The starting design is a 65-residue minibinder that lies against the Immunity MXAN-0049 protein domain-containing protein from Cystobacterineae. The target sequence used here may represent a single domain of that protein.

Target: MAGAGRTPVVHVKLAILLLELAPSDVQLHPVDITGCPDEYLILVATRLVRCIDDAATEEVRYWMPEDERPDKLGQYRSVFGMKLDPSRVGDAKVFRTWGWPVALIVSEDIKVALERARATGAEFEEV

Starting design: SRLVRIFNSPYVRSSDGKDFPFIADIPADPDELTEEELEYYKSVFGSEEALQQVLKAIKEIRAAQ

The predicted pose of the binder on its target:
């Protein structure tokens, strides 16, 4: 099942910035909202990047055969203090980490653009 | 270059009342939302009905993937 987990919803002002800065990394789906004066879009981060640095990350645990979740083998069961290996990221600016797709990652220039646009509702943590 | 993870933070709001929300994470199941999250999202989208429209759209997109 693709798309398990979490779904970002963003104001149209921010969606425009994402399309300008990272058009190949995102899909954006308008949401019709009766009576709402603003436009919102569902963001689908289409890139999966295998870049979690297990050695630099404070703690990782993997799904194991005895957990009886064959659909999750080779993926992370938990990740604490996550750190990424930037050499594995390439040109991706918006992505999820392969094996731990709950994490939504952006490059610093995306973060700065969102802050300059006065994005609300979110905080950032360096990884 | 530096990389950051985005998290929900309903406390990051504008001082002039003009918000441009980036909601990093709305669960597909509304039962996973706390009462505080429900009130925040109702405020963002304008009503309970508006929030339900958003949740329905999320379910449809996830089902198509």
């Amino acid at each position: 099942m693709a798309g398990a987990g979490r779904t970002p919803v963003v104001h149209v002002k921010l969606a425009i910035l994402l399309l300008e800065l990272a058009p190949s990394d995102v899909q954006l789906h308008p949401v019709d909202i009766t009576g709402c004066p603003d436009e919102y879009l569902i963001l689908v981060a289409t890139r999966l990047v295998r870049c979690i640095d297990d050695a630099a990350t404070e703690e990782v645990r993997y799904w194991m055969p005895e957990d009886e979740r064959p659909d999750k083998l080779g993926q992370y069961r938990s990740v604490f203090g996550m750190k990424l290996d930037p050499s594995r990221v390439g040109d991706a600016k918006v992505f999820r980490t392969w094996g731990w797709p709950v994490a939504l990652i952006v490059s610093e220039d995306i973060k700065v653009a969102l802050e300059r646009a006065r994005a609300t509702g979110a905080e950032f943590e360096e990884v | 270059s530096r990389l950051v993870r985005i998290f929900n933070s309903p406390y990051v709001r504008s001082s002039d009342g003009k918000d441009f929300p980036f909601i990093a994470d709305i669960p597909a199941d509304p039962d996973e939302l706390t009462e505080e999250e429900l009130e925040y999202y109702k405020s963002v989208f304008g009503s309970e009905e508006a929030l339900q429209q958003v949740l329905k759209a999320i379910k449809e997109i996830r089902a198509a993937q």

The binder's first strand runs between the target segments around Val106 and Glu125, forming backbone hydrogen bonds with both. A long loop passes target Thr120 and leads into a second strand, which pairs with the target strand containing Thr7 and Val9. Two helices follow, covering a largely nonpolar surface that includes target Val9, Ile33, Tyr40 and Ile42.

All structures and binding effects described here are computed predictions, not experimental measurements. Each trial places one mutation in the template, meaning the best design so far, and is judged against it.

Engineered into the first strand, the V4L mutation is predicted to loosen binding. Binder Val4 rests against target Val106, Lys111, Phe124 and Glu125. Leucine keeps the backbone hydrogen bond to Val106 but no longer packs against that residue, reaching target Glu108 and Glu126 instead. The shorter, beta-branched valine probably suits both the strand and the available space better, and it is retained.

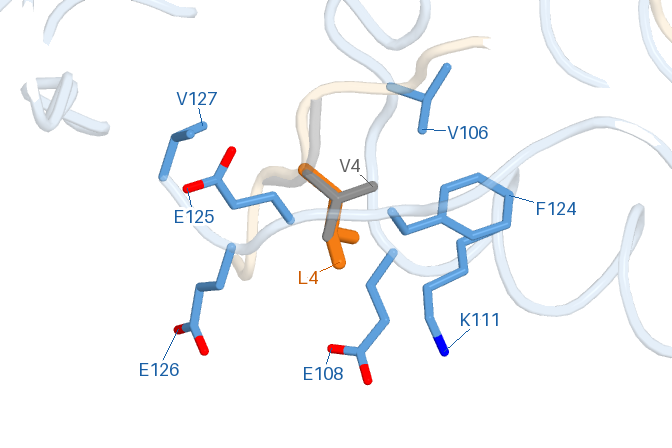
V4L, with the old side chain in gray, the new one in orange, and target residues including Val106, Glu108, Lys111 and Phe124 in blue. Here and below, any dashes link polar atoms that lie close in one sampled model; the text counts only contacts that most of the models share.

For A24Y, in the second strand, the computed effect on binding is unfavorable. Binder Ala24 only grazes target Thr7 and Pro8, whereas tyrosine lies against target Arg6 and Leu104 and hydrogen bonds to the backbone of Val102. These added contacts do not explain the loss, although fitting a large ring here may carry a cost of its own. The template keeps alanine.

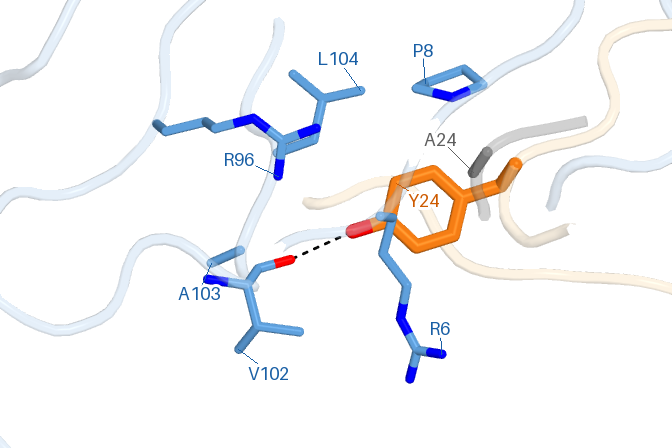
A24Y beside target Arg6, Pro8, Val102 and Leu104.

F45I leaves the design a much weaker binder in the model. From the first helix, binder Phe45 touches target Val9, Ile33 and Tyr40 together. Isoleucine makes only glancing contact with target Ile33 and Cys36. Both side chains are hydrophobic, so the large loss suggests that this patch needs the reach and broad face of the aromatic ring.

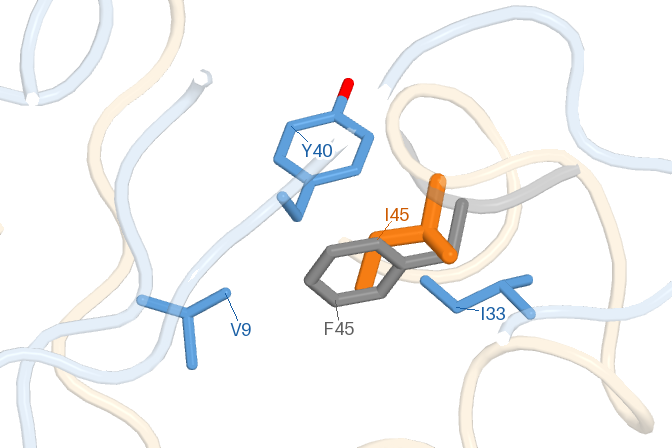
F45I with target Val9, Ile33 and Tyr40.

Introduced into the second strand, F22S weakens predicted binding. Binder Phe22 nestles among target Val10, Leu14, Leu104 and Leu114, and its backbone bonds to target Thr120. The small, polar serine gives up these interactions. Its neighbors adjust, with binder Ile23 reaching target Leu114 and binder Ala24 pairing with target Val9, but this apparently does not repay the loss of the buried ring.

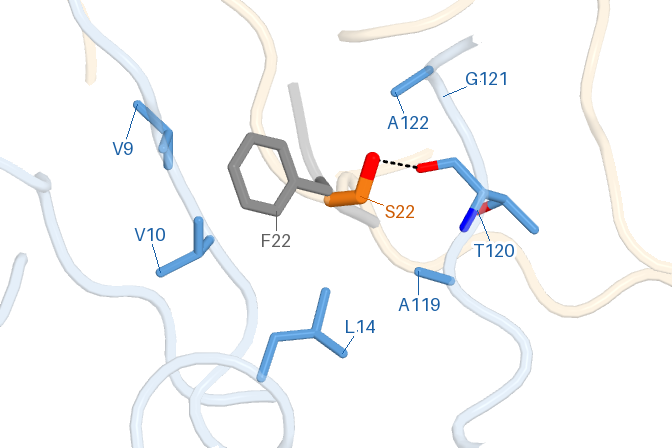
F22S near target Val9, Val10, Leu14 and Thr120.

The modelled effect of V44Y, in the first helix, is strongly unfavorable. Binder Val44 leans on target Tyr40, and the new tyrosine keeps that contact while adding a hydrogen bond. Elsewhere, however, binder Phe20 loses target Leu14, binder Phe22 loses target Leu114, and binder Asp25 loses its salt bridge to target Arg6. The bulkier residue may gain its local bond by disturbing the fit of the loop and second strand.

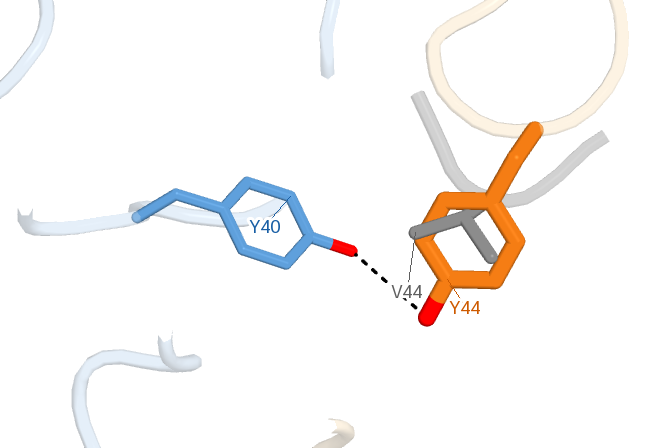
V44Y next to target Tyr40.

D19S makes the design a far weaker predicted binder. In the long loop, binder Asp19 sits against target Thr120, while serine finds no lasting partner. The change spreads: binder Ser9 loses its packing against target Ala122 and Glu123, along with a hydrogen bond to the latter, and the second strand picks up different contacts. Aspartate may therefore help set the shape of the loop.

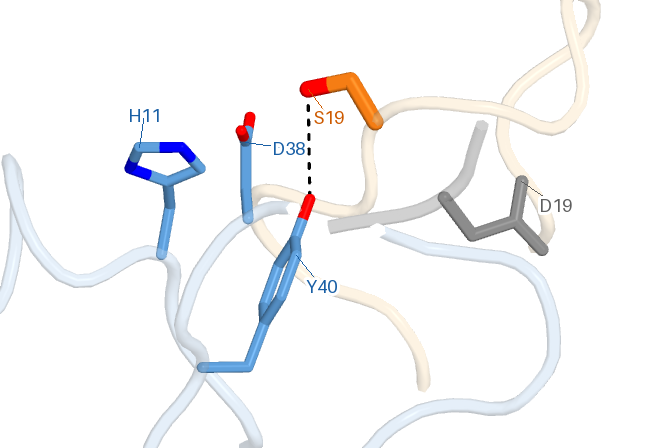
D19S, with the old binder overlaid on the new pose, near target His11, Asp38 and Tyr40.

Placed in the second helix, the I58F mutation is expected to loosen binding sharply. Binder Ile58 fits against target Thr7 and Ile42, and phenylalanine retains only Thr7. The backbone hydrogen bond between binder Ile26 and target Thr7 also disappears, as do the contacts of binder Asp25 with target Arg6. A plausible reading is that the ring crowds the place where the helix meets the paired strands.

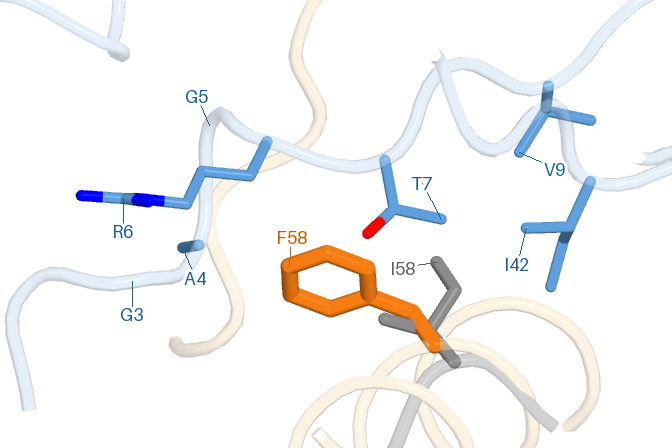
I58F among target Arg6, Thr7, Val9 and Ile42.

For I6M, in the first strand, the predicted effect is unfavorable. Binder Ile6 contacts target Val106 and Phe124. Methionine keeps Phe124 and the backbone bond to target Leu104, but trades Val106 for packing against Leu104 and Ala122. As at binder position 4, a beta-branched residue seems preferable, perhaps because it favors the extended backbone and has less flexibility to lose on binding.

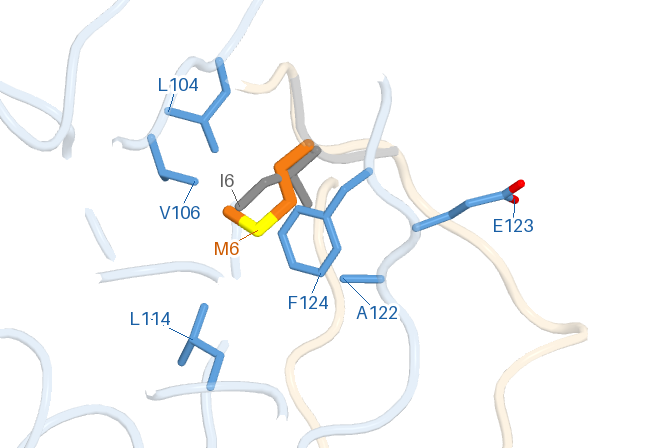
I6M with target Leu104, Val106, Ala122 and Phe124.

R2V leaves the binder with much lower computed affinity. Just ahead of the first strand, binder Arg2 forms a salt bridge with target Glu126 and a backbone hydrogen bond with target Glu108. Valine still touches Glu108 but makes neither bond, and binder Leu3 and Arg5 also lose some packing. The long, positive side chain likely secures this end of the strand to an acidic part of the target.

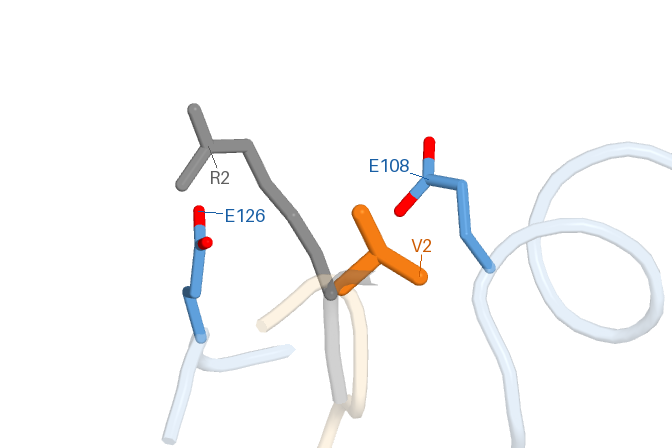
R2V beside target Glu108 and Glu126.

Engineered into the second strand, the D25L mutation tightens predicted binding. Binder Asp25 forms a salt bridge with target Arg6. Leucine gives up that charge pair but still lies along Arg6, gains a backbone hydrogen bond to it, and reaches target Pro8. An exposed salt bridge is often worth little because water competes for both partners, so nonpolar contact with the arginine stem and proline ring may serve better.

D25L is carried forward, and in this new template the second strand sits in a different register. Binder Phe22 now pairs with target His11, and binder Ala24 with target Val9, roles previously held by binder Pro21 and Ile23.

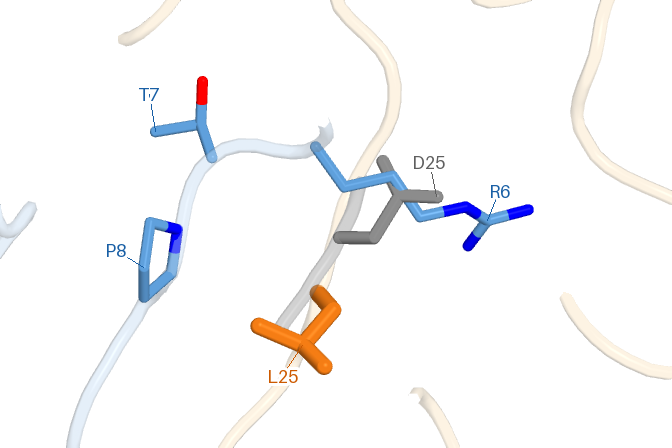
D25L alongside target Arg6, Thr7 and Pro8.

The computed effect of V54Y on the new template is strongly unfavorable. Binder Val54, in the second helix, is tucked against target Val9 and Ile33. Tyrosine loses both and merely brushes target Asp38 and Tyr40, while binder Phe45 also parts from target Ile33. The ring is probably too large for the space beneath the helices.

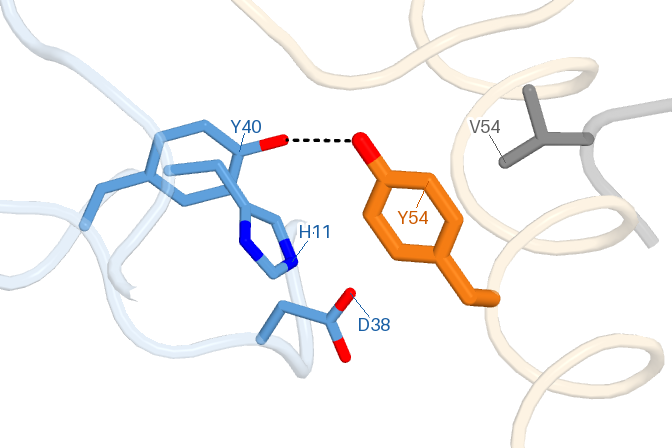
V54Y, with the old binder overlaid on the new pose, near target His11, Asp38 and Tyr40.

V54R, at the same position, yields a far weaker binder in the model. Arginine abandons the valine's contacts and only skims target Val31 and Asp32. The binder shifts on the target, and its Phe20 loses target Arg118 and Thr120. Burying a charge is costly, but since the uncharged tyrosine also fares badly, excess size is the likelier common cause. Valine stays.

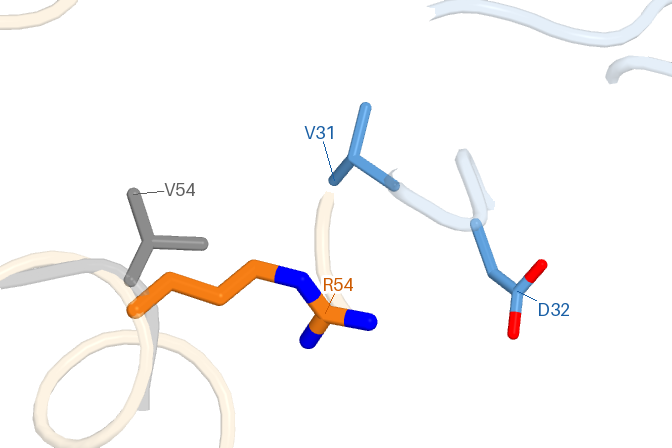
V54R, with the old binder overlaid on the new pose, near target Val31 and Asp32.

Built into the template, F22M is predicted to leave binding about the same. In the present register, binder Phe22 faces target Tyr40, Thr120 and Gly121. Methionine keeps the Tyr40 contact and the backbone bond to target His11, though it loses the other packing. A sizable nonpolar side chain appears sufficient here. The earlier serine trial is not a direct comparison, because the ring then occupied a different site. With no clear gain, phenylalanine remains.

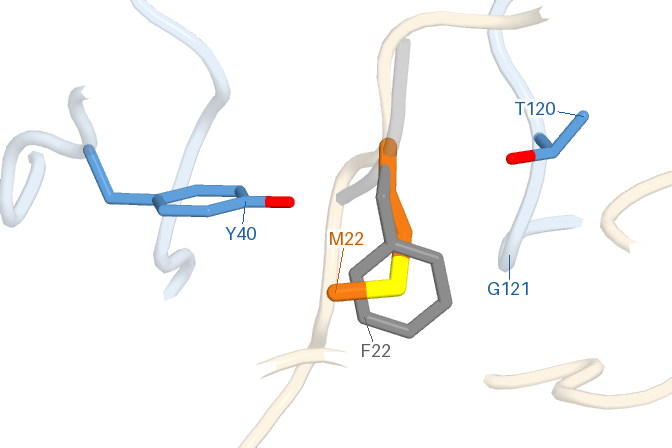
F22M with target Tyr40, Thr120 and Gly121.

For A24T, the modelled effect on binding is favorable. Alanine and threonine make the same backbone hydrogen bond to target Val9, so direct contacts do not explain the gain. Elsewhere, binder Gln53 gains packing against target Ile33 while binder Val54 loses target Val9. Threonine may steady the strand through its beta branching, without the bulk of the tyrosine tried on the earlier template. A24T joins D25L in the template.

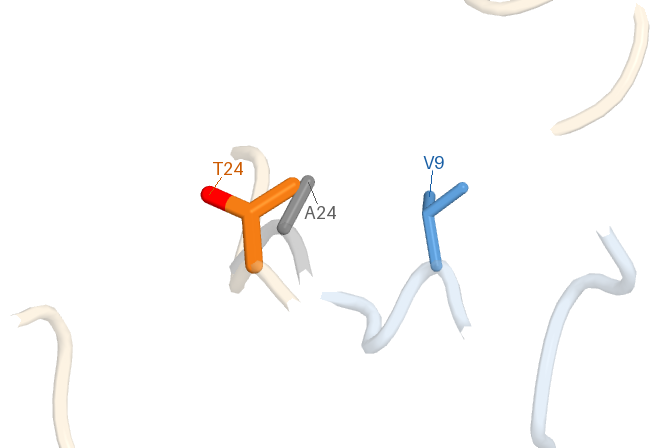
A24T opposite target Val9.

E49T leaves the design a weaker predicted binder. Position 49 lies in the binder's second helix, and neither residue makes a persistent contact with the target, so the interface offers no explanation. Threonine is generally a poorer helix former than glutamate, and the branching that suits a strand may be a liability here. Glutamate is kept.

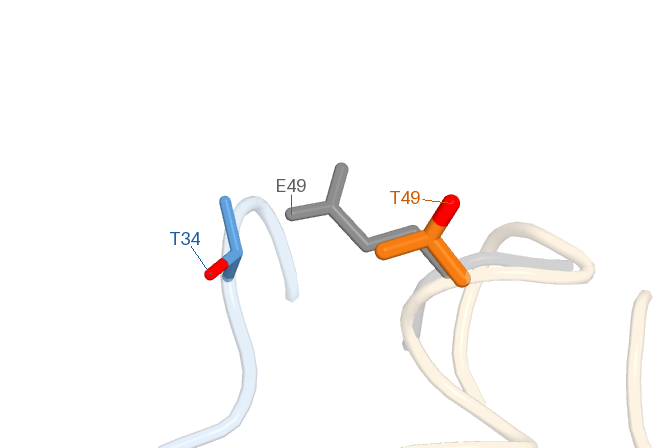
E49T with target Thr34.

Introduced into the second strand, L25Y is expected to loosen binding greatly. Binder Leu25 rests on target Arg6 and makes a backbone hydrogen bond to it. Tyrosine touches target Gly5 and Arg6 but loses that bond, and contacts change as far away as binder Ile6. Of the residues tried at this position, leucine seems best able to offer nonpolar surface while leaving the backbone well placed.

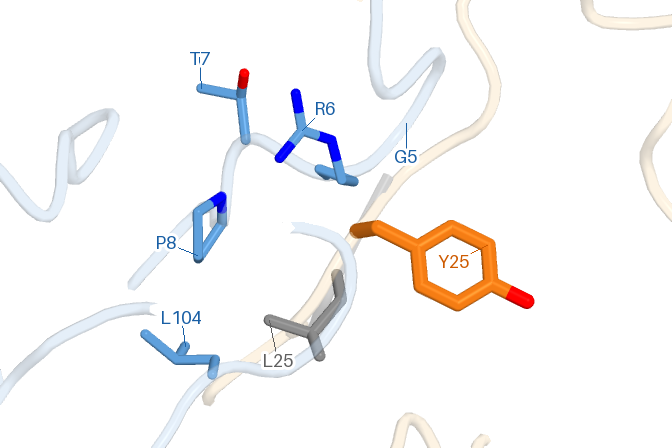
L25Y near target Gly5, Arg6, Pro8 and Leu104.

The best design overall carries D25L and A24T. It is predicted to bind better than the starting design, and its interface is modelled with confidence.

Final design: SRLVRIFNSPYVRSSDGKDFPFITLIPADPDELTEEELEYYKSVFGSEEALQQVLKAIKEIRAAQ

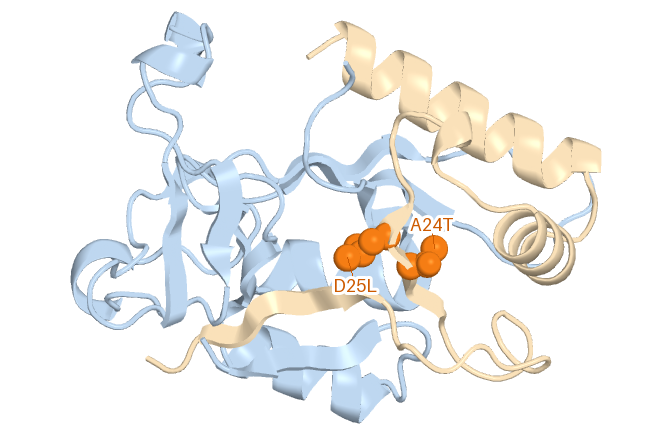
The final complex, with the target in pale blue, the binder in pale orange, and the side chains introduced by A24T and D25L as orange spheres.

For this target, the predictions favor a binder that pairs with its strands through backbone hydrogen bonds and supports that pairing with closely fitted side chains. In and beside the binder's first strand, they favor a positive Arg2 near target Glu108 and Glu126, and beta-branched Val4 and Ile6 over longer replacements. In the second strand, they favor a sizable nonpolar residue at position 22, threonine at 24, and leucine at 25 against target Arg6. Over the target's nonpolar patch of Val9, Ile33, Tyr40 and Ile42, the binder's helices do best with aromatic Phe45 and compact, aliphatic Val54 and Ile58.

The predictions argue against large rings at binder positions 24, 25, 44, 54 and 58, even where these add contacts, and against a long, charged residue at 54. They also favor keeping binder Asp19 and Glu49, which may support the binder's shape despite having little or no contact with the target.